The target is the flagellar FliJ protein of Mycoplasma todarodis.

Target sequence: MKNKANQKTMTIRRVKKLIKEKNKMNSEIIEIENKNRIASEKMELLISLRETISDELSNNMYKNTHKITKKLNVKQSKNEHAIYNTQKLIADNKNKIENKKIIIKRMETSIKQLDRELLKQWEVKKYKIANEQTIELILN

Starting minibinder: MSDDDDDDDDLAARIRRLRERKARAAARYRRLLRRGRAGDVADSEIDAAMEDLDEVRDEIVDL

Predicted complex (target, then binder):
Amino acid sequence: MKNKANQKTMTIRRVKKLIKEKNKMNSEIIEIENKNRIASEKMELLISLRETISDELSNNMYKNTHKITKKLNVKQSKNEHAIYNTQKLIADNKNKIENKKIIIKRMETSIKQLDRELLKQWEVKKYKIANEQTIELILN
Amino acid sequence: MSDDDDDDDDLAARIRRLRERKARAAARYRRLLRRGRAGDVADSEIDAAMEDLDEVRDEIVDL
Repeated sequence: MKNKANQKTMTIRRVKKLIKEKNKMNSEIIEIENKNRIASEKMELLISLRETISDELSNNMYKNTHKITKKLNVKQSKNEHAIYNTQKLIADNKNKIENKKIIIKRMETSIKQLDRELLKQWEVKKYKIANEQTIELILN
Repeated sequence: MSDDDDDDDDLAARIRRLRERKARAAARYRRLLRRGRAGDVADSEIDAAMEDLDEVRDEIVDL
């Protein structure tokens, strides 16, 4: 009797811990998604700037001297470096998001299994998650 | 937290302003360059527009 009640309590704690960890990880994904949205806006500017630099180099710009051409080539090189770094940041962040989604799926599977154990062994009906911050267990 | 959200909003606003500045500076430079080929505008005006465009470019690259 006492050991069974302790196992029920520990199982409920495991579920609450998993839900808390899942909610934290979902918040981390949202933060990374926001950073990628902003990085994508920066990428649009860098691509537009690349086109403008290329047009100036190609169209025999006013005062197209060796000095001006070298200056524009340096700006083009800096712009390509910024594009590469921004692309890499976006890709790395997408990989982080996908890895976190895999972990969340594992947490969800574990929560479902523990919910079934609570129902079968201790007649814990189900718990209600209001806005993912509240866990409520309802006993029959 | 809210500090991180404020930083992201500030950066997004700066990107929007830079997009507008870049569009205006590029359009002005192209227009003056065209008129300069026709002899309708002083070289100093074209030089000033080029410097303005370069300043915007440097800010975008450093963003």

All structures and binding outcomes here are computed predictions, not measurements.

## Positions 19 and 47

The first mutant has lysine in place of Arg19 and glutamate in place of Asp47. Arg19 forms a salt bridge with target Glu44 and rests on Leu45, while Asp47 has no steady partner. Relative to the template, meaning the best design so far, the swaps lower predicted affinity and are dropped. No reliable pose emerges, but the shorter lysine may reach Glu44 less easily.

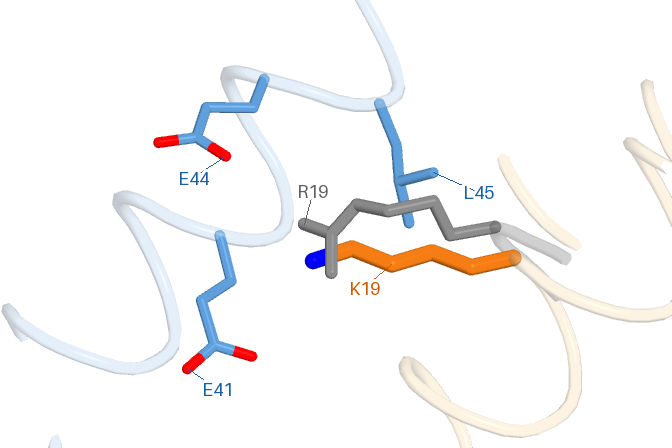
Lysine (orange) in place of Arg19 (gray), near target Glu41, Glu44 and Leu45 (blue). The close-ups each come from a single predicted structure, whose polar contacts are dashed; the description keeps to bonds found in a majority of the models.

## Positions 46, 57 and 60

This mutant puts methionine in place of Ile46, lysine in place of Arg57 and arginine in place of Ile60. Ile46 is unengaged, Arg57 meets target Leu49 and Glu56, and Ile60 covers target Leu45, Leu46 and Leu49. The predicted affinity trails the template's by far. The pose is uncertain, though burying a charge among leucines is a plausible cost.

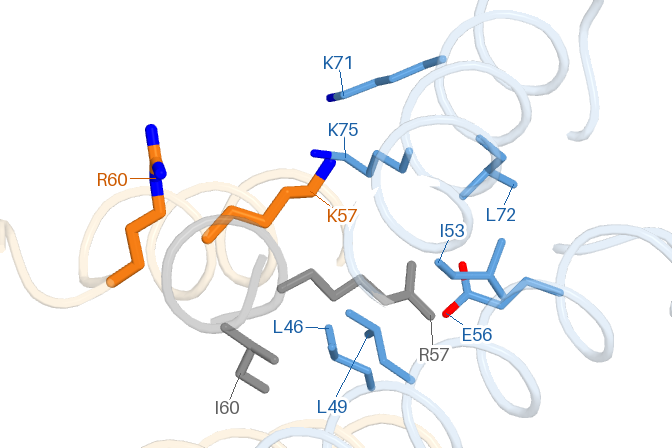
Lysine in place of Arg57 and arginine in place of Ile60, overlaid on the template's pose near target Leu46, Leu49 and Glu56.

## Positions 15, 46 and 60

Next come tryptophan in place of Ile15, methionine in place of Ile46 and glutamate in place of the leucine-facing Ile60. Ile15 lies against target Ile38 and Glu41. These swaps shift modelled binding very unfavorably, leaving no dependable pose. Glutamate probably suits the leucines poorly, and tryptophan may crowd the first helix.

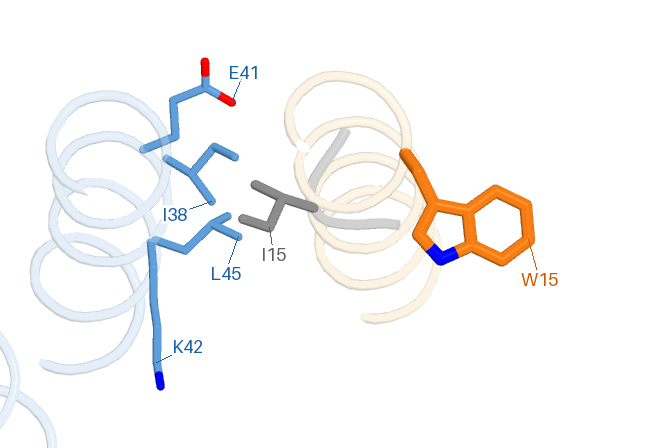
Tryptophan in place of Ile15, overlaid on the template's pose near target Ile38, Glu41, Lys42 and Leu45.

## Positions 15 and 58

Valine in place of Ile15 shortens the side chain against target Ile38 and Glu41, and tryptophan in place of Asp58 enlarges one with no steady contact. The mutant is predicted to be a much weaker binder than the template. Without a trustworthy pose, lost packing and added bulk remain equally possible causes.

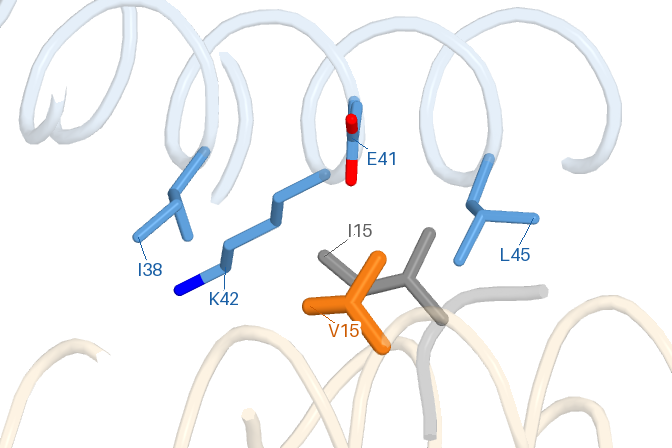
Valine in place of Ile15, near target Ile38, Glu41, Lys42 and Leu45.

## Positions 57 and 60

Glycine in place of Arg57 and methionine in place of Ile60 alter second-helix residues that both lean on target Leu49. Against the template, they lower computed affinity. The pose is unresolved, but glycine cannot keep the salt bridge to target Glu56 and may loosen the helix.

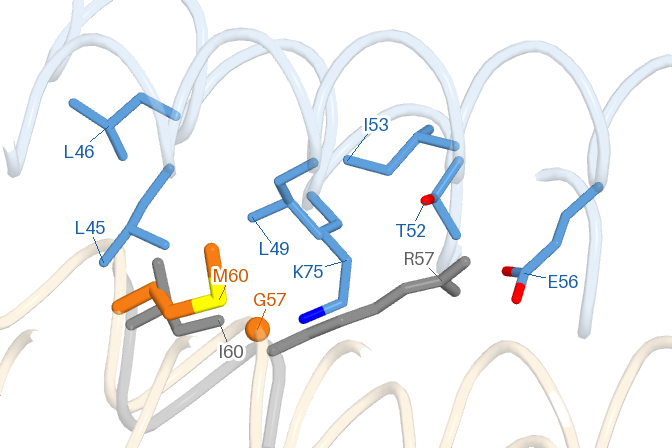
Methionine in place of Ile60 and glycine in place of Arg57, near target Leu45, Leu46, Leu49 and Glu56.

## Positions 15 and 33

Leucine in place of Ile15, the neighbor of target Ile38 and Glu41, accompanies glutamine in place of the unengaged Leu33. Predicted affinity roughly equals that of the template, which is retained. Leu15 contacts target Ile38, Lys42 and Leu45, and Gln33 grazes target Asn60. This may offset packing lost by the binder's Lys22, Tyr29 and Leu63.

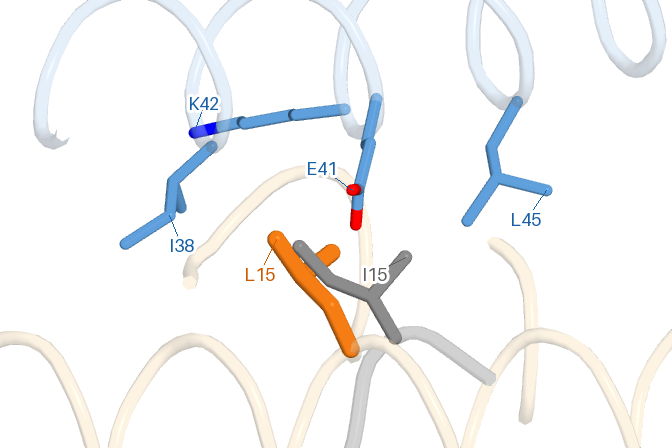
Leucine in place of Ile15, near target Ile38, Glu41, Lys42 and Leu45.

## Positions 37 and 54

This mutant has alanine in place of Arg37, which brushes target Asn59, and glycine in place of Asp54, which rests on target Lys75. The swaps shift predicted binding sharply for the worse, and the binder cannot be placed reliably. Glycine may destabilize the second helix while removing an acid beside the target's lysines.

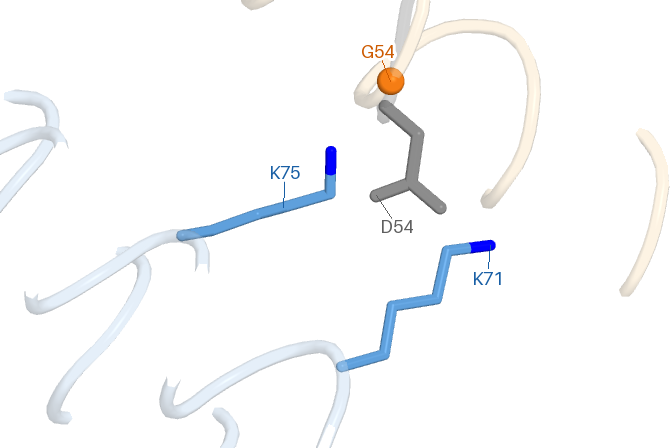
Glycine in place of Asp54, overlaid on the template's pose near target Lys71 and Lys75.

## Positions 12, 20 and 61

Here the swaps are phenylalanine in place of Ala12, arginine in place of Glu20 and isoleucine in place of Val61. Only Val61 has a steady partner, target Lys78. The mutant is predicted to be a stronger binder and becomes the template.

Phe12 lies on target Ile38, and Ile61 reaches target Leu49, Lys75 and Asn79 as well as Lys78. Arg20 stays unengaged, and the binder's Tyr29 leaves target Glu56. Added nonpolar surface probably explains the gain, although no swap is isolated.

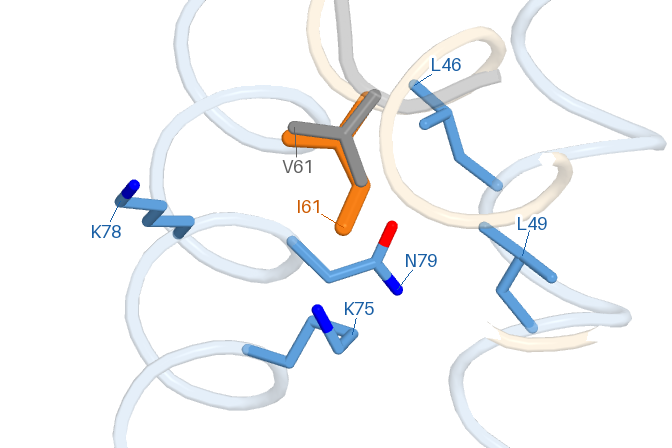
Isoleucine in place of Val61, near target Leu49, Lys75, Lys78 and Asn79.

## Positions 43, 47 and 61

The new template receives asparagine in place of Asp43, lysine in place of the free Asp47 and methionine in place of Ile61. Asp43 pairs with target Lys63, and Ile61 sits between target Leu49 and Lys78. The swaps greatly lower predicted affinity. Asn43 and Lys47 only skim the target's Met61–Tyr62 loop. Binder Met61 gains a backbone hydrogen bond to target Lys42 but loses Leu49 and Lys75. That loss and the broken salt bridge probably both matter.

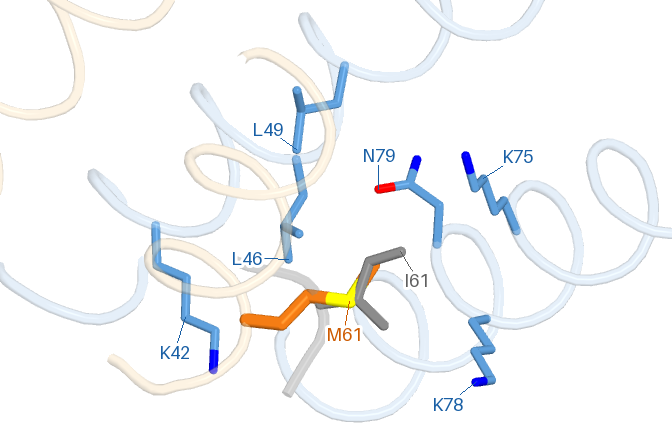
Methionine in place of Ile61, near target Lys42, Leu49, Lys78 and Asn79.

## Positions 11, 51 and 54

This mutant carries glutamine in place of Leu11, lysine in place of Glu51 and glutamate in place of Asp54. Leu11 touches target Ile38, and both original acids pair with target Lys71. The expected affinity falls far short of the template's. No clear pose results, but repulsion between the new lysine and Lys71 is a likely contributor.

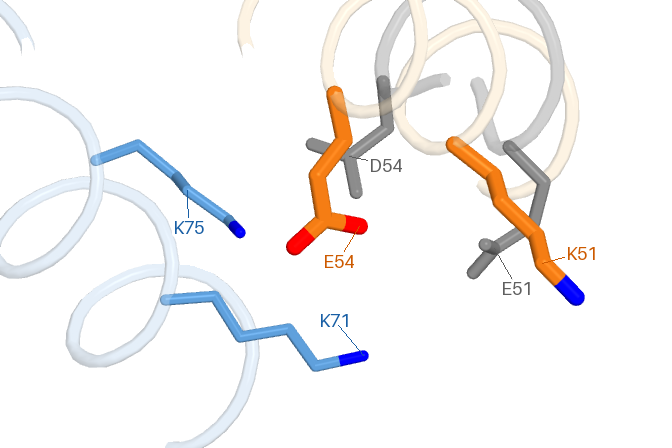
Glutamate in place of Asp54 and lysine in place of Glu51, near target Lys71 and Lys75.

## Positions 54 and 61

Glutamate in place of Asp54, a partner of target Lys71, now joins histidine in place of Ile61, which contacts target Leu49, Lys75, Lys78 and Asn79. Together they shift computed binding very unfavorably, with no settled pose. The polar ring may fit isoleucine's niche badly, though Glu54, shared with the previous mutant, could also be responsible.

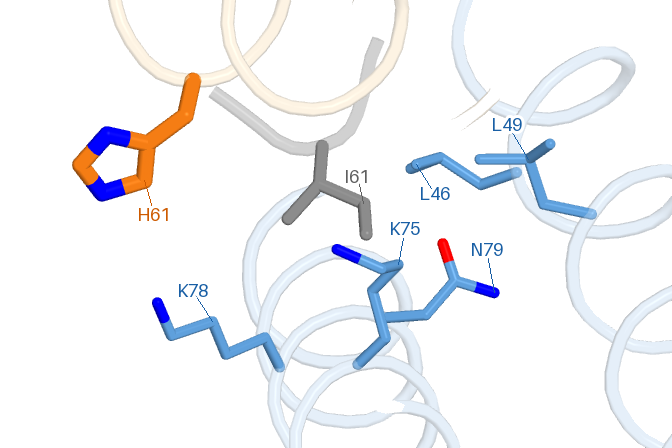
Histidine in place of Ile61, overlaid on the template's pose near target Leu49, Lys75, Lys78 and Asn79.

## Positions 26 and 33

The first helix takes leucine in place of Ala26, which lacks a steady contact, and alanine in place of Leu33, which now lies on target Met61 and Tyr62. This is predicted to be a stronger binder, and both swaps enter the template. Leu26 reaches target Thr52, Ala33 keeps target Tyr62, and Phe12 gains target Glu41. Leucine plausibly fills a gap that alanine leaves open.

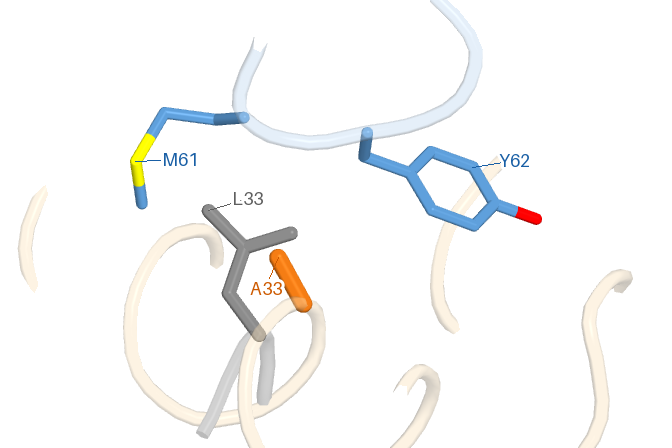
Alanine in place of Leu33, near target Met61 and Tyr62.

## Positions 11 and 57

Glutamine appears in place of both Leu11, which touches target Ile38, and Arg57, which spans target Leu49, Ile53 and Lys75 and pairs with Glu56. Predicted affinity stays near baseline, and the template is unchanged. In a shifted pose, Gln11 still meets Ile38, while Gln57 keeps Leu49 and hydrogen-bonds to target Asn79 and the Lys75 backbone. These bonds may compensate for the lost salt bridge.

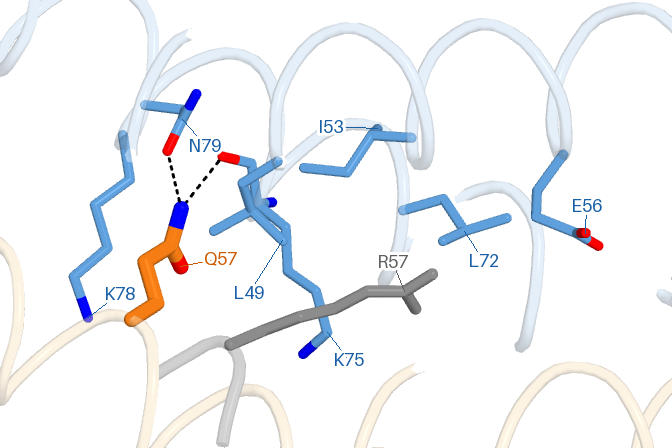
Glutamine in place of Arg57, near target Leu49, Glu56, Lys75 and Asn79.

## Positions 26 and 58

Lysine in place of Leu26 changes the residue on target Thr52, and asparagine in place of Asp58 changes one now salt-bridged to target Lys75. The modelled affinity lags far behind the template's. Lys26 still touches Thr52, but Asn58 offers Lys75 only a hydrogen bond, and the binder's Ile15 and Lys22 lose some packing. Both the neutralized acid and a partly buried lysine could be costly.

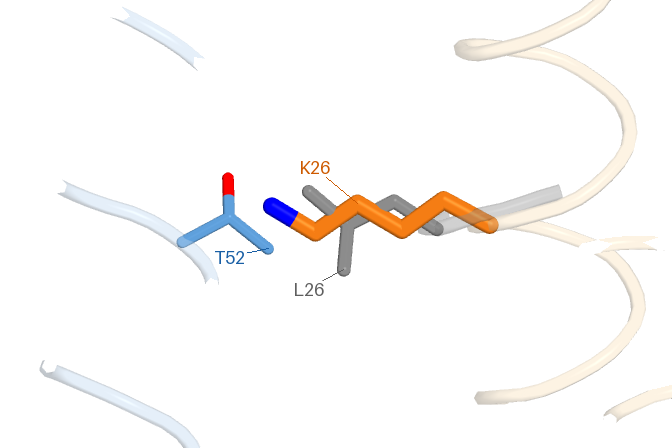
Lysine in place of Leu26, beside target Thr52.

## Positions 22, 46 and 54

This mutant has leucine in place of both Lys22 and Ile46, and asparagine in place of Asp54. Lys22 hydrogen-bonds to target Ser48 and lies along Leu49, while Ile46 and Asp54 touch target Tyr62 and Lys75, respectively. The swaps shift predicted binding unfavorably. Leu46 and Asn54 keep those partners, but Leu22 retains only Leu49, suggesting a cost from the missing hydrogen bond, perhaps compounded by the lost charge at 54.

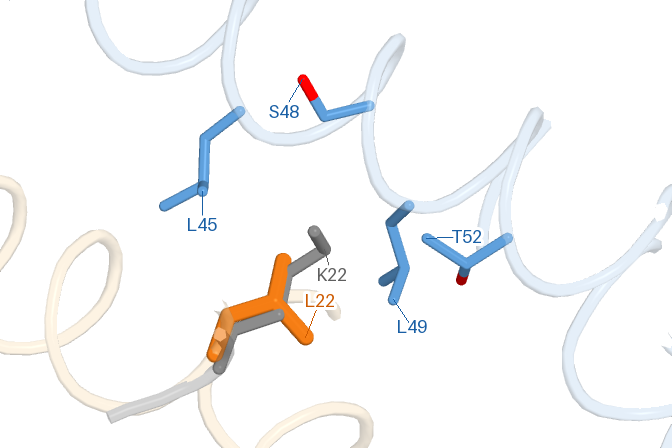
Leucine in place of Lys22, near target Leu45, Ser48, Leu49 and Thr52.

## Positions 22 and 29

Asparagine stands in place of both Lys22, the partner of target Ser48, and Tyr29, which lightly touches target Glu56, Met61 and Tyr62. The mutant is expected to be a far weaker binder than the template. Both asparagines make only glancing contact, and the Ser48 hydrogen bond disappears. They are probably too short to span the gap.

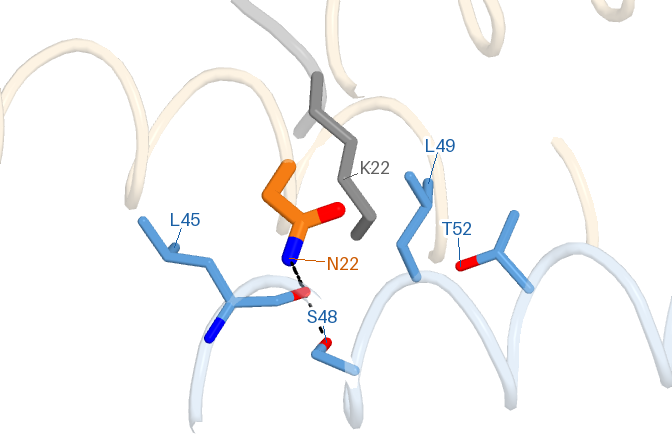
Asparagine in place of Lys22, near target Leu45, Ser48, Leu49 and Thr52.

## Positions 37, 50 and 57

Glutamate in place of Arg37 comes with phenylalanine in place of both Met50 and Arg57. Arg37 hydrogen-bonds to the target's Met61 backbone, Met50 grazes target Glu56 and Tyr62, and Arg57 pairs with Glu56 while lying across target Leu49, Ile53 and Lys75. The swaps raise predicted affinity, and all pass into the template.

Phe50 nestles against target Ile68, Lys71 and Leu72, and Phe57 against target Leu49, Thr52, Ile53 and Lys75. Glu37 meets target Tyr62 and hydrogen-bonds to the Lys63 backbone. The rings probably fill a nonpolar groove between the target's helices, outweighing lost salt bridges, though Glu37 may share the credit.

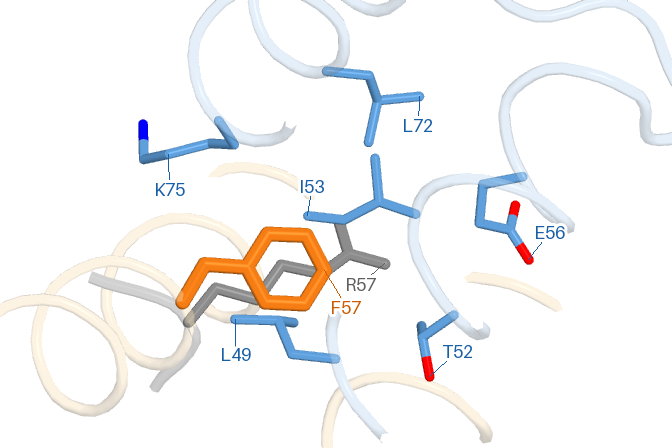
Phenylalanine in place of Arg57, near target Leu49, Thr52, Ile53 and Lys75.

## Positions 8 and 51

Proline in place of Asp8 alters a loop residue now without a steady contact, and aspartate in place of Glu51 shortens a partner of target Lys71. The computed affinity about equals the template's, so neither swap is kept. Pro8 touches target Ile38, Asp51 preserves the salt bridge, and Arg19 pairs with target Glu44. Either acid seems adequate at 51, but the contacts do not explain why the additions bring no gain.

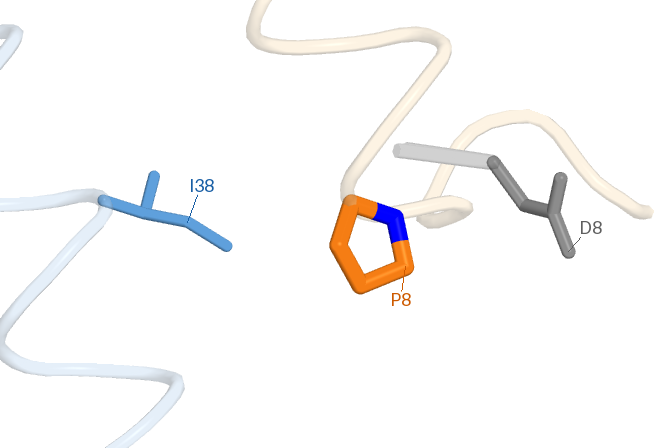
Proline in place of Asp8 beside target Ile38, with the template overlaid on the mutant's pose.

## What the predictions favor

The best design carries Phe12, Arg20, Leu26, Ala33, Glu37, Phe50, Phe57 and Ile61. Its interface is modelled with confidence, and it is predicted to bind far better than the starting design.

Final sequence: MSDDDDDDDDLFARIRRLRRRKARALARYRRLARRGEAGDVADSEIDAAFEDLDEVFDEIIDL

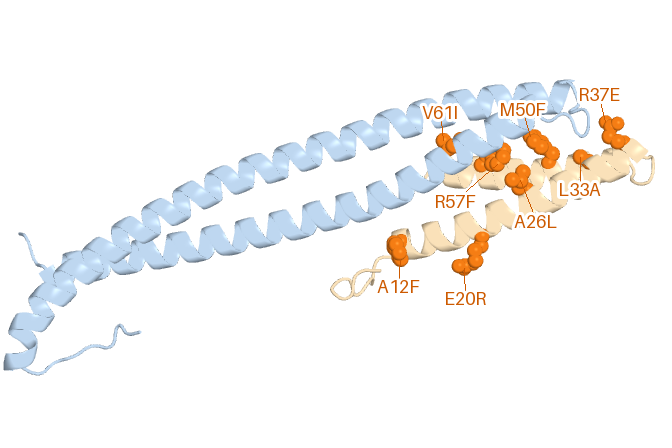
The final complex, with the target pale blue, the binder pale orange and side chains that differ from the start as orange spheres.

The predictions favor a nonpolar stripe along the binder's second helix: aromatic rings at 50 and 57 and isoleucines at 60 and 61, covering target Leu45, Leu49, Ile53, Ile68 and Leu72. Beside it, they favor acids at 51, 54 and 58, facing target Lys71 and Lys75. On the first helix, they favor nonpolar side chains at 12 and 15 near target Ile38 and Glu41, leucine at 26 against target Thr52, and a long hydrogen-bond donor at 22 for target Ser48. The binder's Tyr29, Ala33 and Glu37 meet the target loop at Tyr62.

Because the swaps come in groups, the cautions are inferences. The predictions disfavor charge at 26 or 60, lysine at 51, loss of the acid at 54 or 58, glycine within the second helix, shorter side chains at 22, and methionine or histidine at 61.